# Editing a minibinder against a PIN family toxin

The target is a putative bacterial toxin-antitoxin system toxin component of the PIN family.

Target sequence: MRVVLDTNVIISALNFPGNERMVLELALRGRFELVLSWFILGEVAGVLTRKFGWDEERTNQAIGILENAATVIEPPRLEEEVIEGGHPDNRVLECAVVAKADYLVTGDRRHLLPIGEHEGVSVLNAPRFLSALHERS

Starting binder sequence: QFFGNLSPEEIQSFRQGLKDLKEWYEAKMEEIKENGGDNEEQKEELREYYRESSKFYELILSSA

Predicted complex (target, then binder):
Amino acid sequence: MRVVLDTNVIISALNFPGNERMVLELALRGRFELVLSWFILGEVAGVLTRKFGWDEERTNQAIGILENAATVIEPPRLEEEVIEGGHPDNRVLECAVVAKADYLVTGDRRHLLPIGEHEGVSVLNAPRFLSALHERS
Amino acid sequence: QFFGNLSPEEIQSFRQGLKDLKEWYEAKMEEIKENGGDNEEQKEELREYYRESSKFYELILSSA
């Protein structure tokens, strides 16, 4: 089972207790295959330092743990060049589709969650993802 | 089956997570109350986050 976590899910998991942290803990323990991109990792690093006051050493350590636990996909340079008018949400959805992920976990009610499902990827929030895992028994 | 085979370490981690969640919720709710002003939307968002998160911690732990 392959799962992509949106940037803000990872940020919430690293800074607060709750469902997002539970999801990340399961990923780090190898209970499912975590898939990330360098775009997602770069966004995580930026938000941790700029918004949460994490120093560089702490941030690099967290990024290293995520990179080591995840399958990291390198987006083609063409995707970055297309981004001039693009949204970060497009990068996250592309990661999930390219990886052939079963799930994309996100809190984005505006753009990602309304999709529901796209090209075999189920788009849902952390509580619904945990419920789906529970029901797979 | 996904949650039916939790290791003792995973169970302890989730127990600690529920404890941390409760302590964080109580501290955060107190902070919101102390800030004053019209904060009912913030309180309700926090209550819903806690309710949803604690529900799944408890569900998983009851399966262990």
């Amino acid at each position: 089972m392959r799962v992509v976590l949106d940037t803000n899910v990872i940020i919430s998991a690293l800074n607060f207790p709750g469902n997002e942290r539970m999801v990340l803990e399961l990923a780090l323990r190898g209970r499912f295959e975590l898939v990330l991109s360098w775009f997602i990792l770069g966004e995580v690093a930026g938000v941790l330092t700029r918004k949460f006051g994490w120093d560089e050493e702490r941030t690099n350590q967290a990024i290293g743990i995520l990179e080591n636990a995840a399958t990291v996909i390198e987006p083609p340079r063409l995707e970055e060049e297309v981004i001039e008018g693009g949204h970060p949400d497009n990068r996250v959805l592309e990661c999930a589709v390219v990886a052939k992920a079963d799930y994309l976990v996100t809190g984005d009610r505006r753009h990602l969650l309304p999709i529901g499902e796209h090209e075999g990827v189920s788009v849902l929030n952390a509580p619904r993802f945990l419920s789906a895992l529970h029901e797979r028994s | 089956q996904f949650f039916g085979n939790l290791s003792p370490e995973e169970i302890q981690s989730f127990r600690q997570g529920l404890k941390d969640l409760k302590e964080w919720y109580e501290a955060k709710m107190e902070e919101i109350k102390e800030n004053g002003g019209d904060n009912e939307e913030q309180k309700e968002e926090l209550r819903e986050y806690y309710r949803e998160s604690s529900k799944f911690y408890e569900l998983i732990l009851s399966s262990a």

Every structure and binding outcome here is predicted by computation, and none has been measured.

## 1. Tyr49 to leucine

What happens with leucine in place of Tyr49, on the binder's second helix? The edit is predicted to be neutral, and the starting design remains the baseline. Tyrosine rests against the target's Gly18 and hydrogen-bonds to its Glu20 and Pro17 backbone, whereas leucine makes no lasting contact. Binder Ser53 trades its contact with target Gly18 for a backbone hydrogen bond with target Asn19, which may partly compensate.

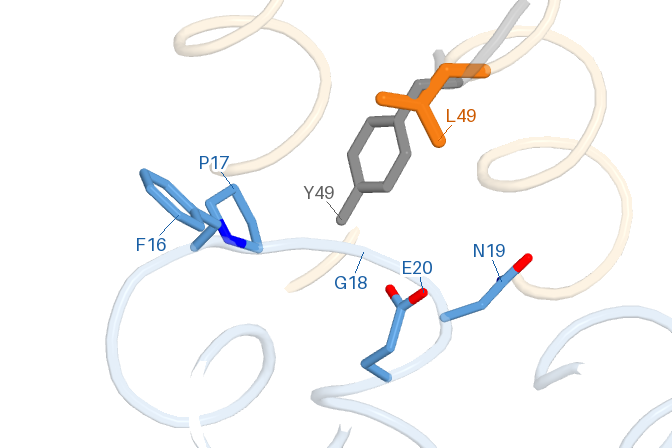
Leucine (orange) in place of Tyr49 (gray), with target residues Phe16 through Glu20 in blue. In every panel, a dashed line is a polar contact in that particular model; only those that persist from model to model count as bonds in the text.

## 2. Glu10 to tyrosine

How does tyrosine in place of Glu10, on the first helix, fare? Predicted affinity is lower. Glutamate lies against the target's Arg29 and forms a salt bridge with its Arg31. The variant cannot be placed reliably, but losing a negative charge beside these arginines is a plausible cost.

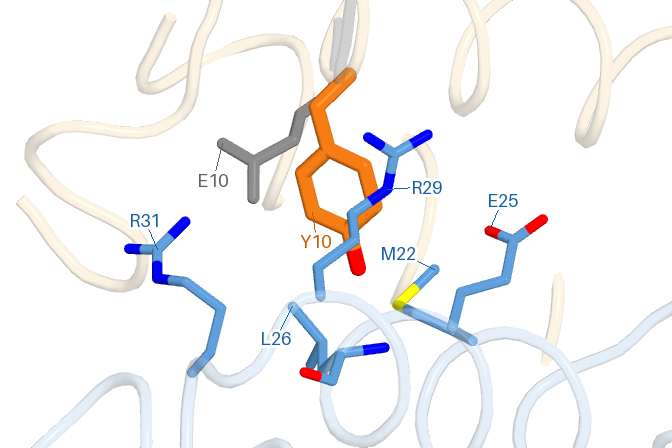
Tyrosine in place of Glu10, overlaid on the earlier design's pose, near target Glu25, Leu26, Arg29 and Arg31.

## 3. Gln1 to serine

What about serine in place of Gln1, at the tip of the binder's opening loop? It outperforms the baseline in silico and is carried forward. Glutamine rests on the target's Ser137, while the shorter serine only brushes that residue and neighboring Arg136. Such light contacts do not explain the gain.

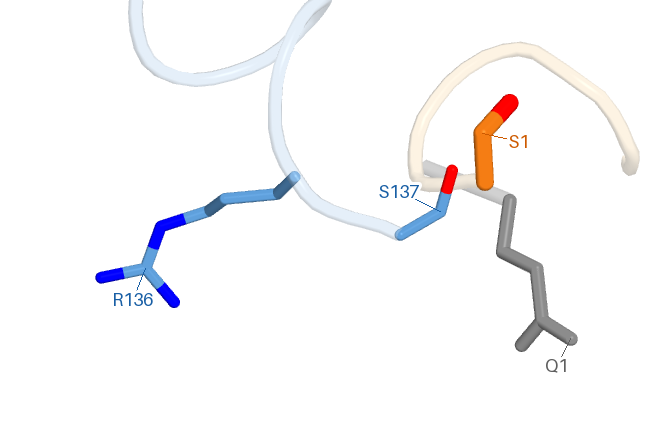
Serine in place of Gln1, beside target Arg136 and Ser137.

## 4. Phe14 to tryptophan

What would you expect from tryptophan in place of Phe14, on the first helix? This edit is predicted to be strongly deleterious. Phenylalanine sits against the target's Met22 and Leu26, a hydrophobic surface suited to a nonpolar ring. The variant has no dependable modelled position, so we can only infer that the larger indole fits poorly there.

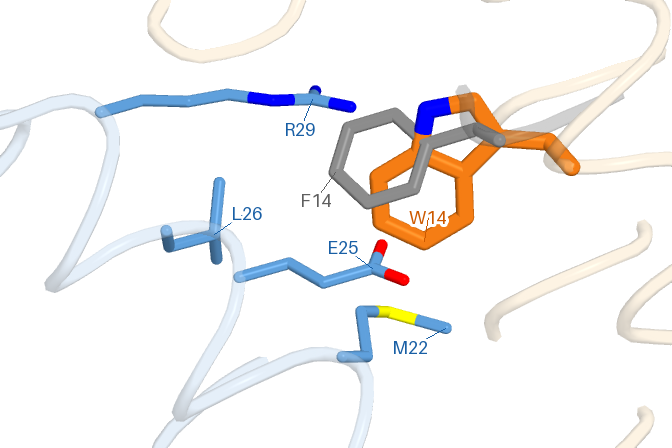
Tryptophan in place of Phe14, with target Met22, Glu25, Leu26 and Arg29.

## 5. Leu21 to phenylalanine

Farther along that helix, what does phenylalanine in place of Leu21 do? Predicted affinity is far lower. Leucine meets the ring of the target's Pro17, and where phenylalanine would settle is uncertain. Aromatic rings often pair well with proline, but this site may lack room for one.

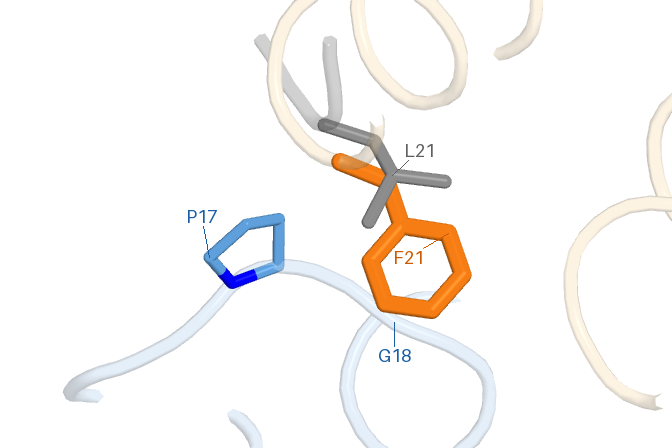
Phenylalanine in place of Leu21, near target Pro17 and Gly18.

## 6. Leu59 to methionine

Does methionine in place of Leu59, late in the second helix, change anything? It is predicted to be beneficial and joins Ser1 in the baseline. Both side chains lean on the target's His134. Elsewhere, binder Trp24 loses contact with target Phe16, and binder Ile60 with target Met22. No new partner accounts for the gain, though flexible, unbranched methionine may settle more comfortably against the histidine ring.

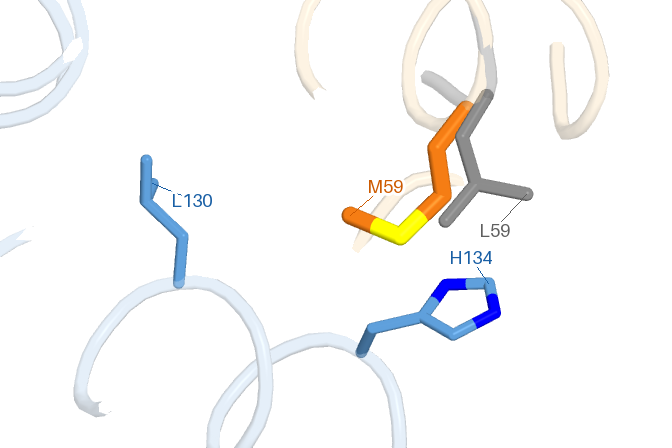
Methionine in place of Leu59, with target Leu130 and His134.

## 7. Glu26 to arginine

What follows from a charge reversal on the first helix, with arginine in place of Glu26? The variant underperforms in silico. Neither side chain touches the target consistently, and the only contact gained is between binder Tyr57 and target Gly18. The contacts leave this result unexplained.

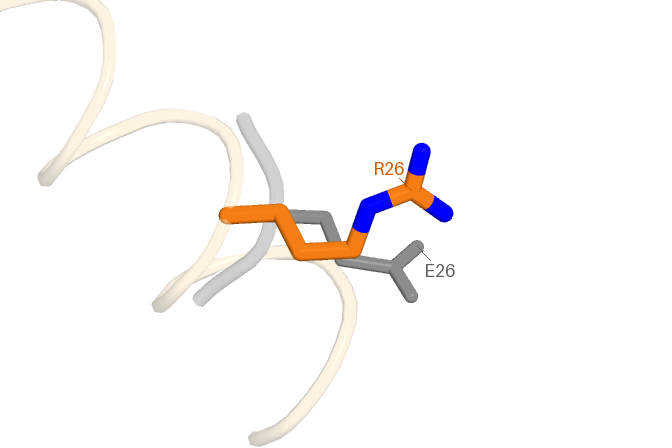
Arginine in place of Glu26, with no target residue near enough to draw.

## 8. Phe14 to isoleucine

How does the design respond to isoleucine in place of Phe14? The edit is predicted to be deleterious. In the current baseline, phenylalanine touches the target's Met22, Glu25 and Leu26, and isoleucine holds none of them steadily. Binder Ser13 also loses its hydrogen bond to target Glu25. Binder Tyr57 and Ile60 pick up contacts, but apparently these cannot make up for the missing ring.

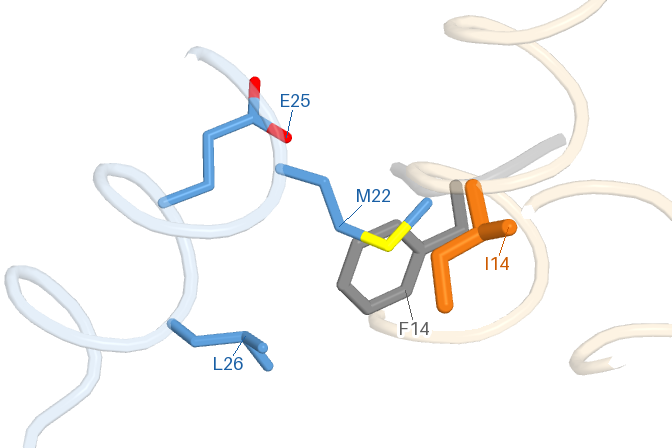
Isoleucine in place of Phe14, opposite target Met22, Glu25 and Leu26.

## 9. Glu10 to tyrosine

With Ser1 and Met59 now in the binder, what does tyrosine in place of Glu10 give? It underperforms in silico by a wide margin. The edit removes the carboxylate that pairs with the target's Arg31 beside its Arg29, and again the variant's placement is unreliable. Losses in both backgrounds suggest that this basic patch favors an acidic partner.

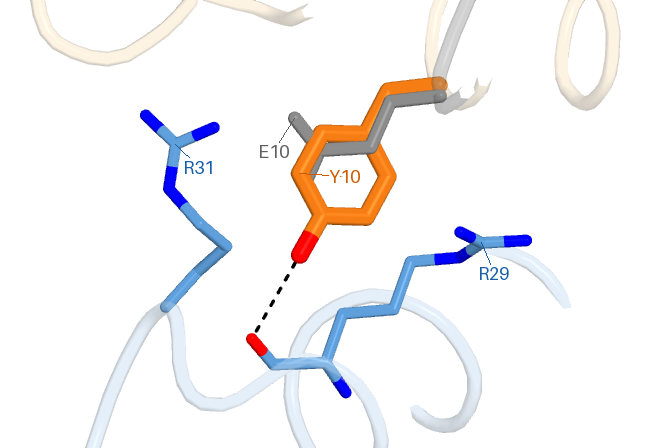
Tyrosine in place of Glu10, with target Arg29 and Arg31.

## 10. Glu52 to glutamine

What is the effect of glutamine in place of Glu52, on the second helix? Predicted affinity is lower. Glutamate lies against the target's Pro127, whereas glutamine leaves it and merely grazes target Asn19. Binder Phe2 gains a backbone hydrogen bond to target Arg31, and binder Ile60 reaches target Met22. Because the amide is about the same size as the acid, the charge may be what helps position this side chain.

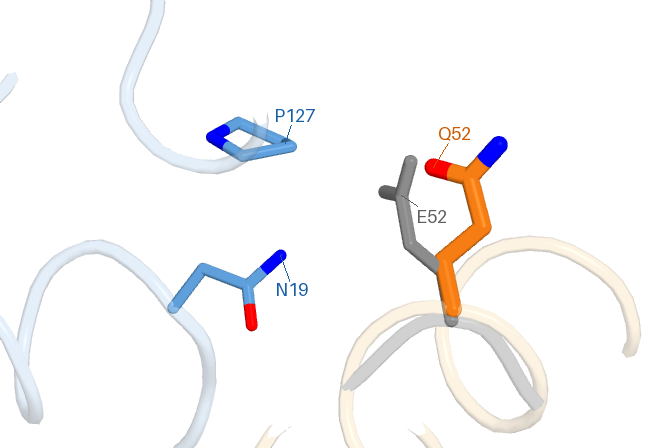
Glutamine in place of Glu52, with target Asn19 and Pro127.

## 11. Ser1 to lysine

Back at the binder's amino terminus, how does lysine in place of Ser1 compare? It is predicted to be deleterious. Both residues touch the target's Ser137, so the contacts offer no clear cause. Serine outperforms both glutamine and lysine in silico, which hints that a short side chain suits this position.

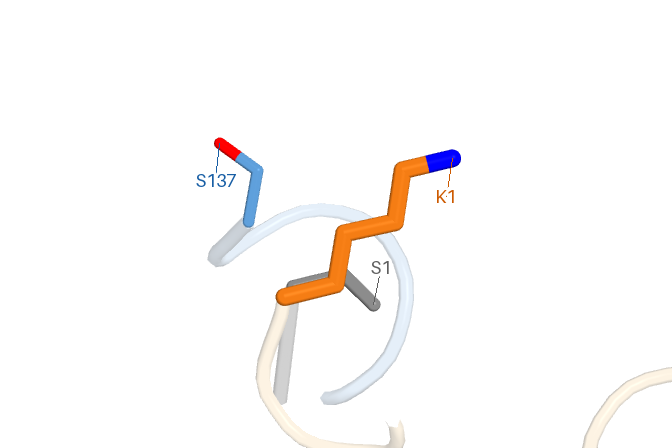
Lysine in place of Ser1, next to target Ser137.

## 12. Phe14 to leucine

And what of leucine in place of Phe14? This variant underperforms the baseline in silico. Leucine only skims the target's Met22, giving up the ring's contacts with target Glu25 and Leu26. The hydrogen bond from binder Ser13 to target Glu25 disappears, as does the contact of binder Glu52 with target Pro127. Taken with tryptophan and isoleucine, this suggests that the site depends on phenylalanine's size and shape as well as its hydrophobicity.

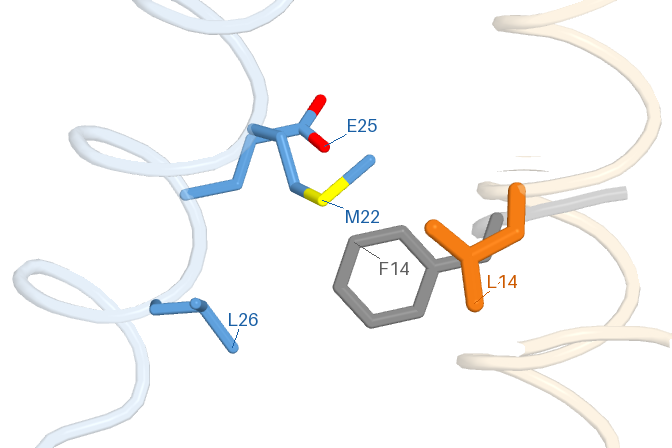
Leucine in place of Phe14, facing target Met22, Glu25 and Leu26.

## 13. Met59 to isoleucine

Where does isoleucine in place of Met59 leave us? Predicted affinity is lower. Isoleucine still touches the target's His134, and binder Ile60 regains target Met22. Leucine, isoleucine and methionine all reach the same histidine, so the preference for methionine may reflect how well an unbranched chain adapts to it.

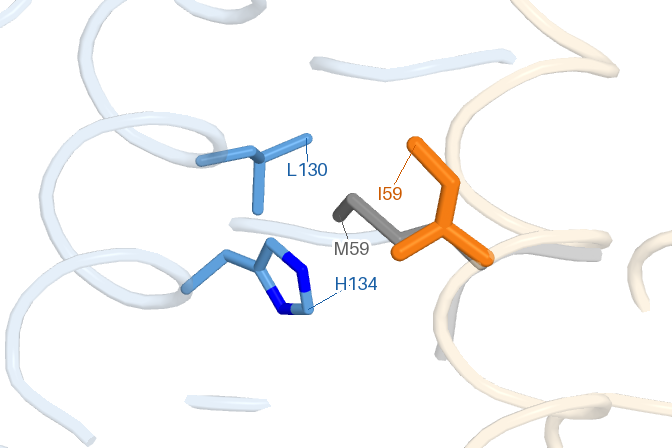
Isoleucine in place of Met59, beside target Leu130 and His134.

## 14. Tyr57 to tryptophan

What comes of tryptophan in place of Tyr57, on the second helix? The edit is predicted to be deleterious. Tryptophan keeps tyrosine's contact with the target's Met22, reaches its Leu130 and hydrogen-bonds to its Asn19. Among other shifts, however, binder Leu21 leaves target Pro17, and binder Tyr49 loses its hydrogen bond to that proline's backbone. The bulkier ring may gain local contacts at the expense of the fit elsewhere.

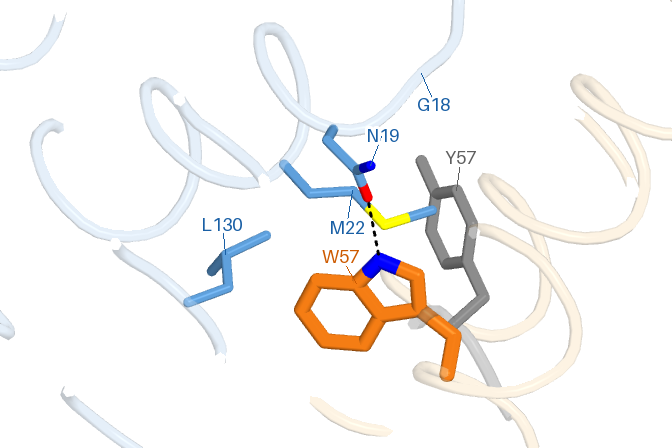
Tryptophan in place of Tyr57, among target Gly18, Asn19, Met22 and Leu130.

## 15. Leu6 to tyrosine

In the opening loop, does tyrosine in place of Leu6 matter? Predicted affinity is much lower. Leucine makes only glancing contact with the target's Arg31, and the variant yields no trustworthy arrangement to inspect. So faint a contact cannot explain the drop, although leucine might help maintain the loop's shape.

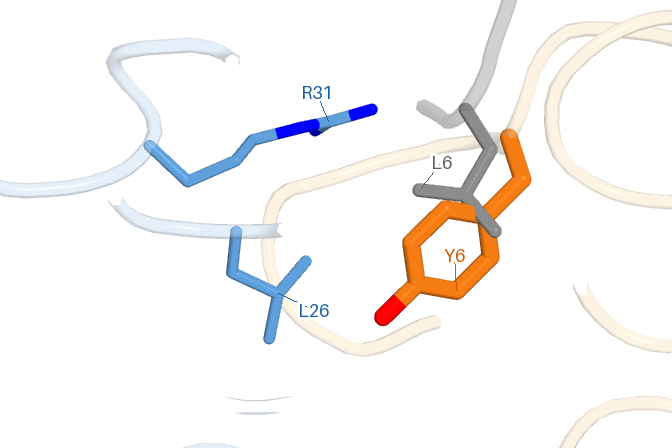
Tyrosine in place of Leu6, near target Leu26 and Arg31.

## 16. Phe56 to serine

What would you expect from serine in place of Phe56, on the second helix? It is predicted to be strongly beneficial and enters the baseline. Phenylalanine lies against the target's Met22, Pro127, Leu130 and Ser131. Serine retains the Met22 contact and adds a hydrogen bond to target Asn19.

Binder Met59 now spreads onto target Leu130 and Ser131, and binder Ser63 hydrogen-bonds to target His134, while binder Ser13 and Phe14 let go of target Glu25. A reasonable inference is that removing the ring lets the helix seat differently, with methionine taking over part of the vacated surface.

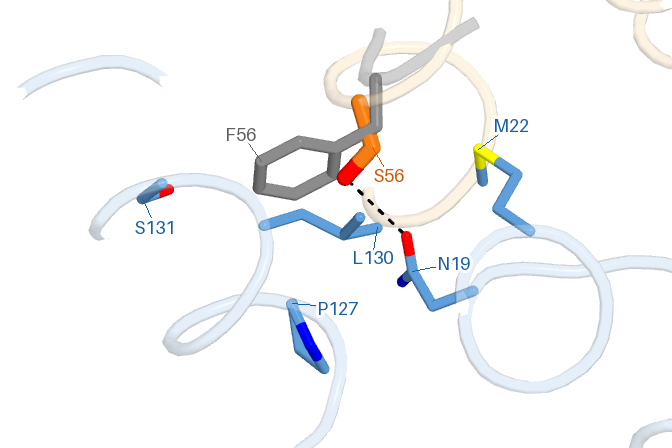
Serine in place of Phe56, with target Asn19, Met22, Pro127, Leu130 and Ser131.

## 17. Phe2 to tyrosine

What does an added hydroxyl do in the opening loop, with tyrosine in place of Phe2? Predicted affinity is about the same, so the baseline keeps phenylalanine. Both rings contact the target's Arg31 and Leu133. Tyrosine exchanges target Leu26 for target Met1 and hydrogen-bonds to the Arg31 backbone, changes that seem roughly to cancel.

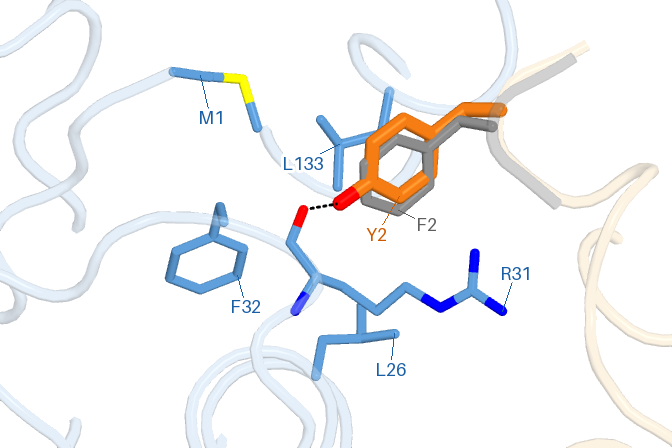
Tyrosine in place of Phe2, with target Met1, Leu26, Arg31, Phe32 and Leu133.

## 18. Asp20 to glutamate

How does glutamate in place of Asp20, on the first helix, turn out? The edit is predicted to be neutral and is not carried forward. Neither residue maintains contact with the target, so it is plausible that a longer side chain with the same charge changes little.

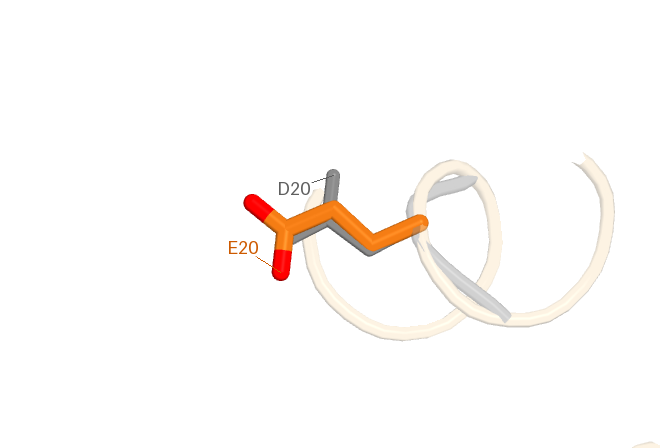
Glutamate in place of Asp20, with no target residue close enough to show.

## What does this target want from a binder?

The best design carries serine in place of Gln1, methionine in place of Leu59 and serine in place of Phe56. It far outperforms the starting design in silico, and its interface is modelled with confidence.

Final binder sequence: SFFGNLSPEEIQSFRQGLKDLKEWYEAKMEEIKENGGDNEEQKEELREYYRESSKSYEMILSSA

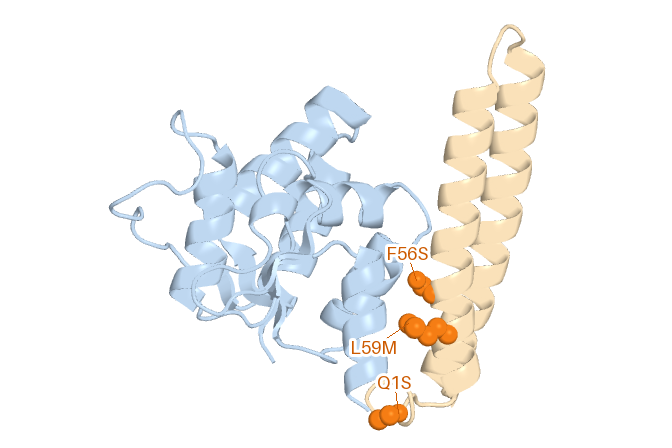
The final complex, with the target pale blue, the binder pale orange and the edited side chains Ser1, Ser56 and Met59 as orange spheres.

The predictions favor aromatic cover for the target's hydrophobic surface. Binder Phe2 and Phe3 meet target Leu26 and Leu133, binder Phe14 spans target Met22 and Leu26, and binder Tyr57 also rests on Met22. Binder position 2 accepts tyrosine, but position 14 prefers phenylalanine to every alternative tried. Nearby, the target's Arg29 and Arg31 take acidic partners, binder Glu9 and Glu10, though only the latter is tested by an edit.

Around the target's Pro17 lie binder Leu21, Trp24 and Tyr49, the last replaceable by leucine at little predicted cost. Along the binder's second helix, the predictions favor glutamate at 52 against target Pro127, small, polar serine at 56 beside target Asn19, and flexible methionine at 59 across target Leu130, Ser131 and His134. Serine is also preferred at binder position 1.

On the binder, the predictions disfavor bulkier aromatics at 6, 14, 21 and 57, phenylalanine at 56, branched aliphatic residues at 14 and 59, loss of the acids at 10 and 52, lysine at 1 and arginine at 26. They appear to reward side chains that let their neighbors fit, even when a larger residue would touch more of the target.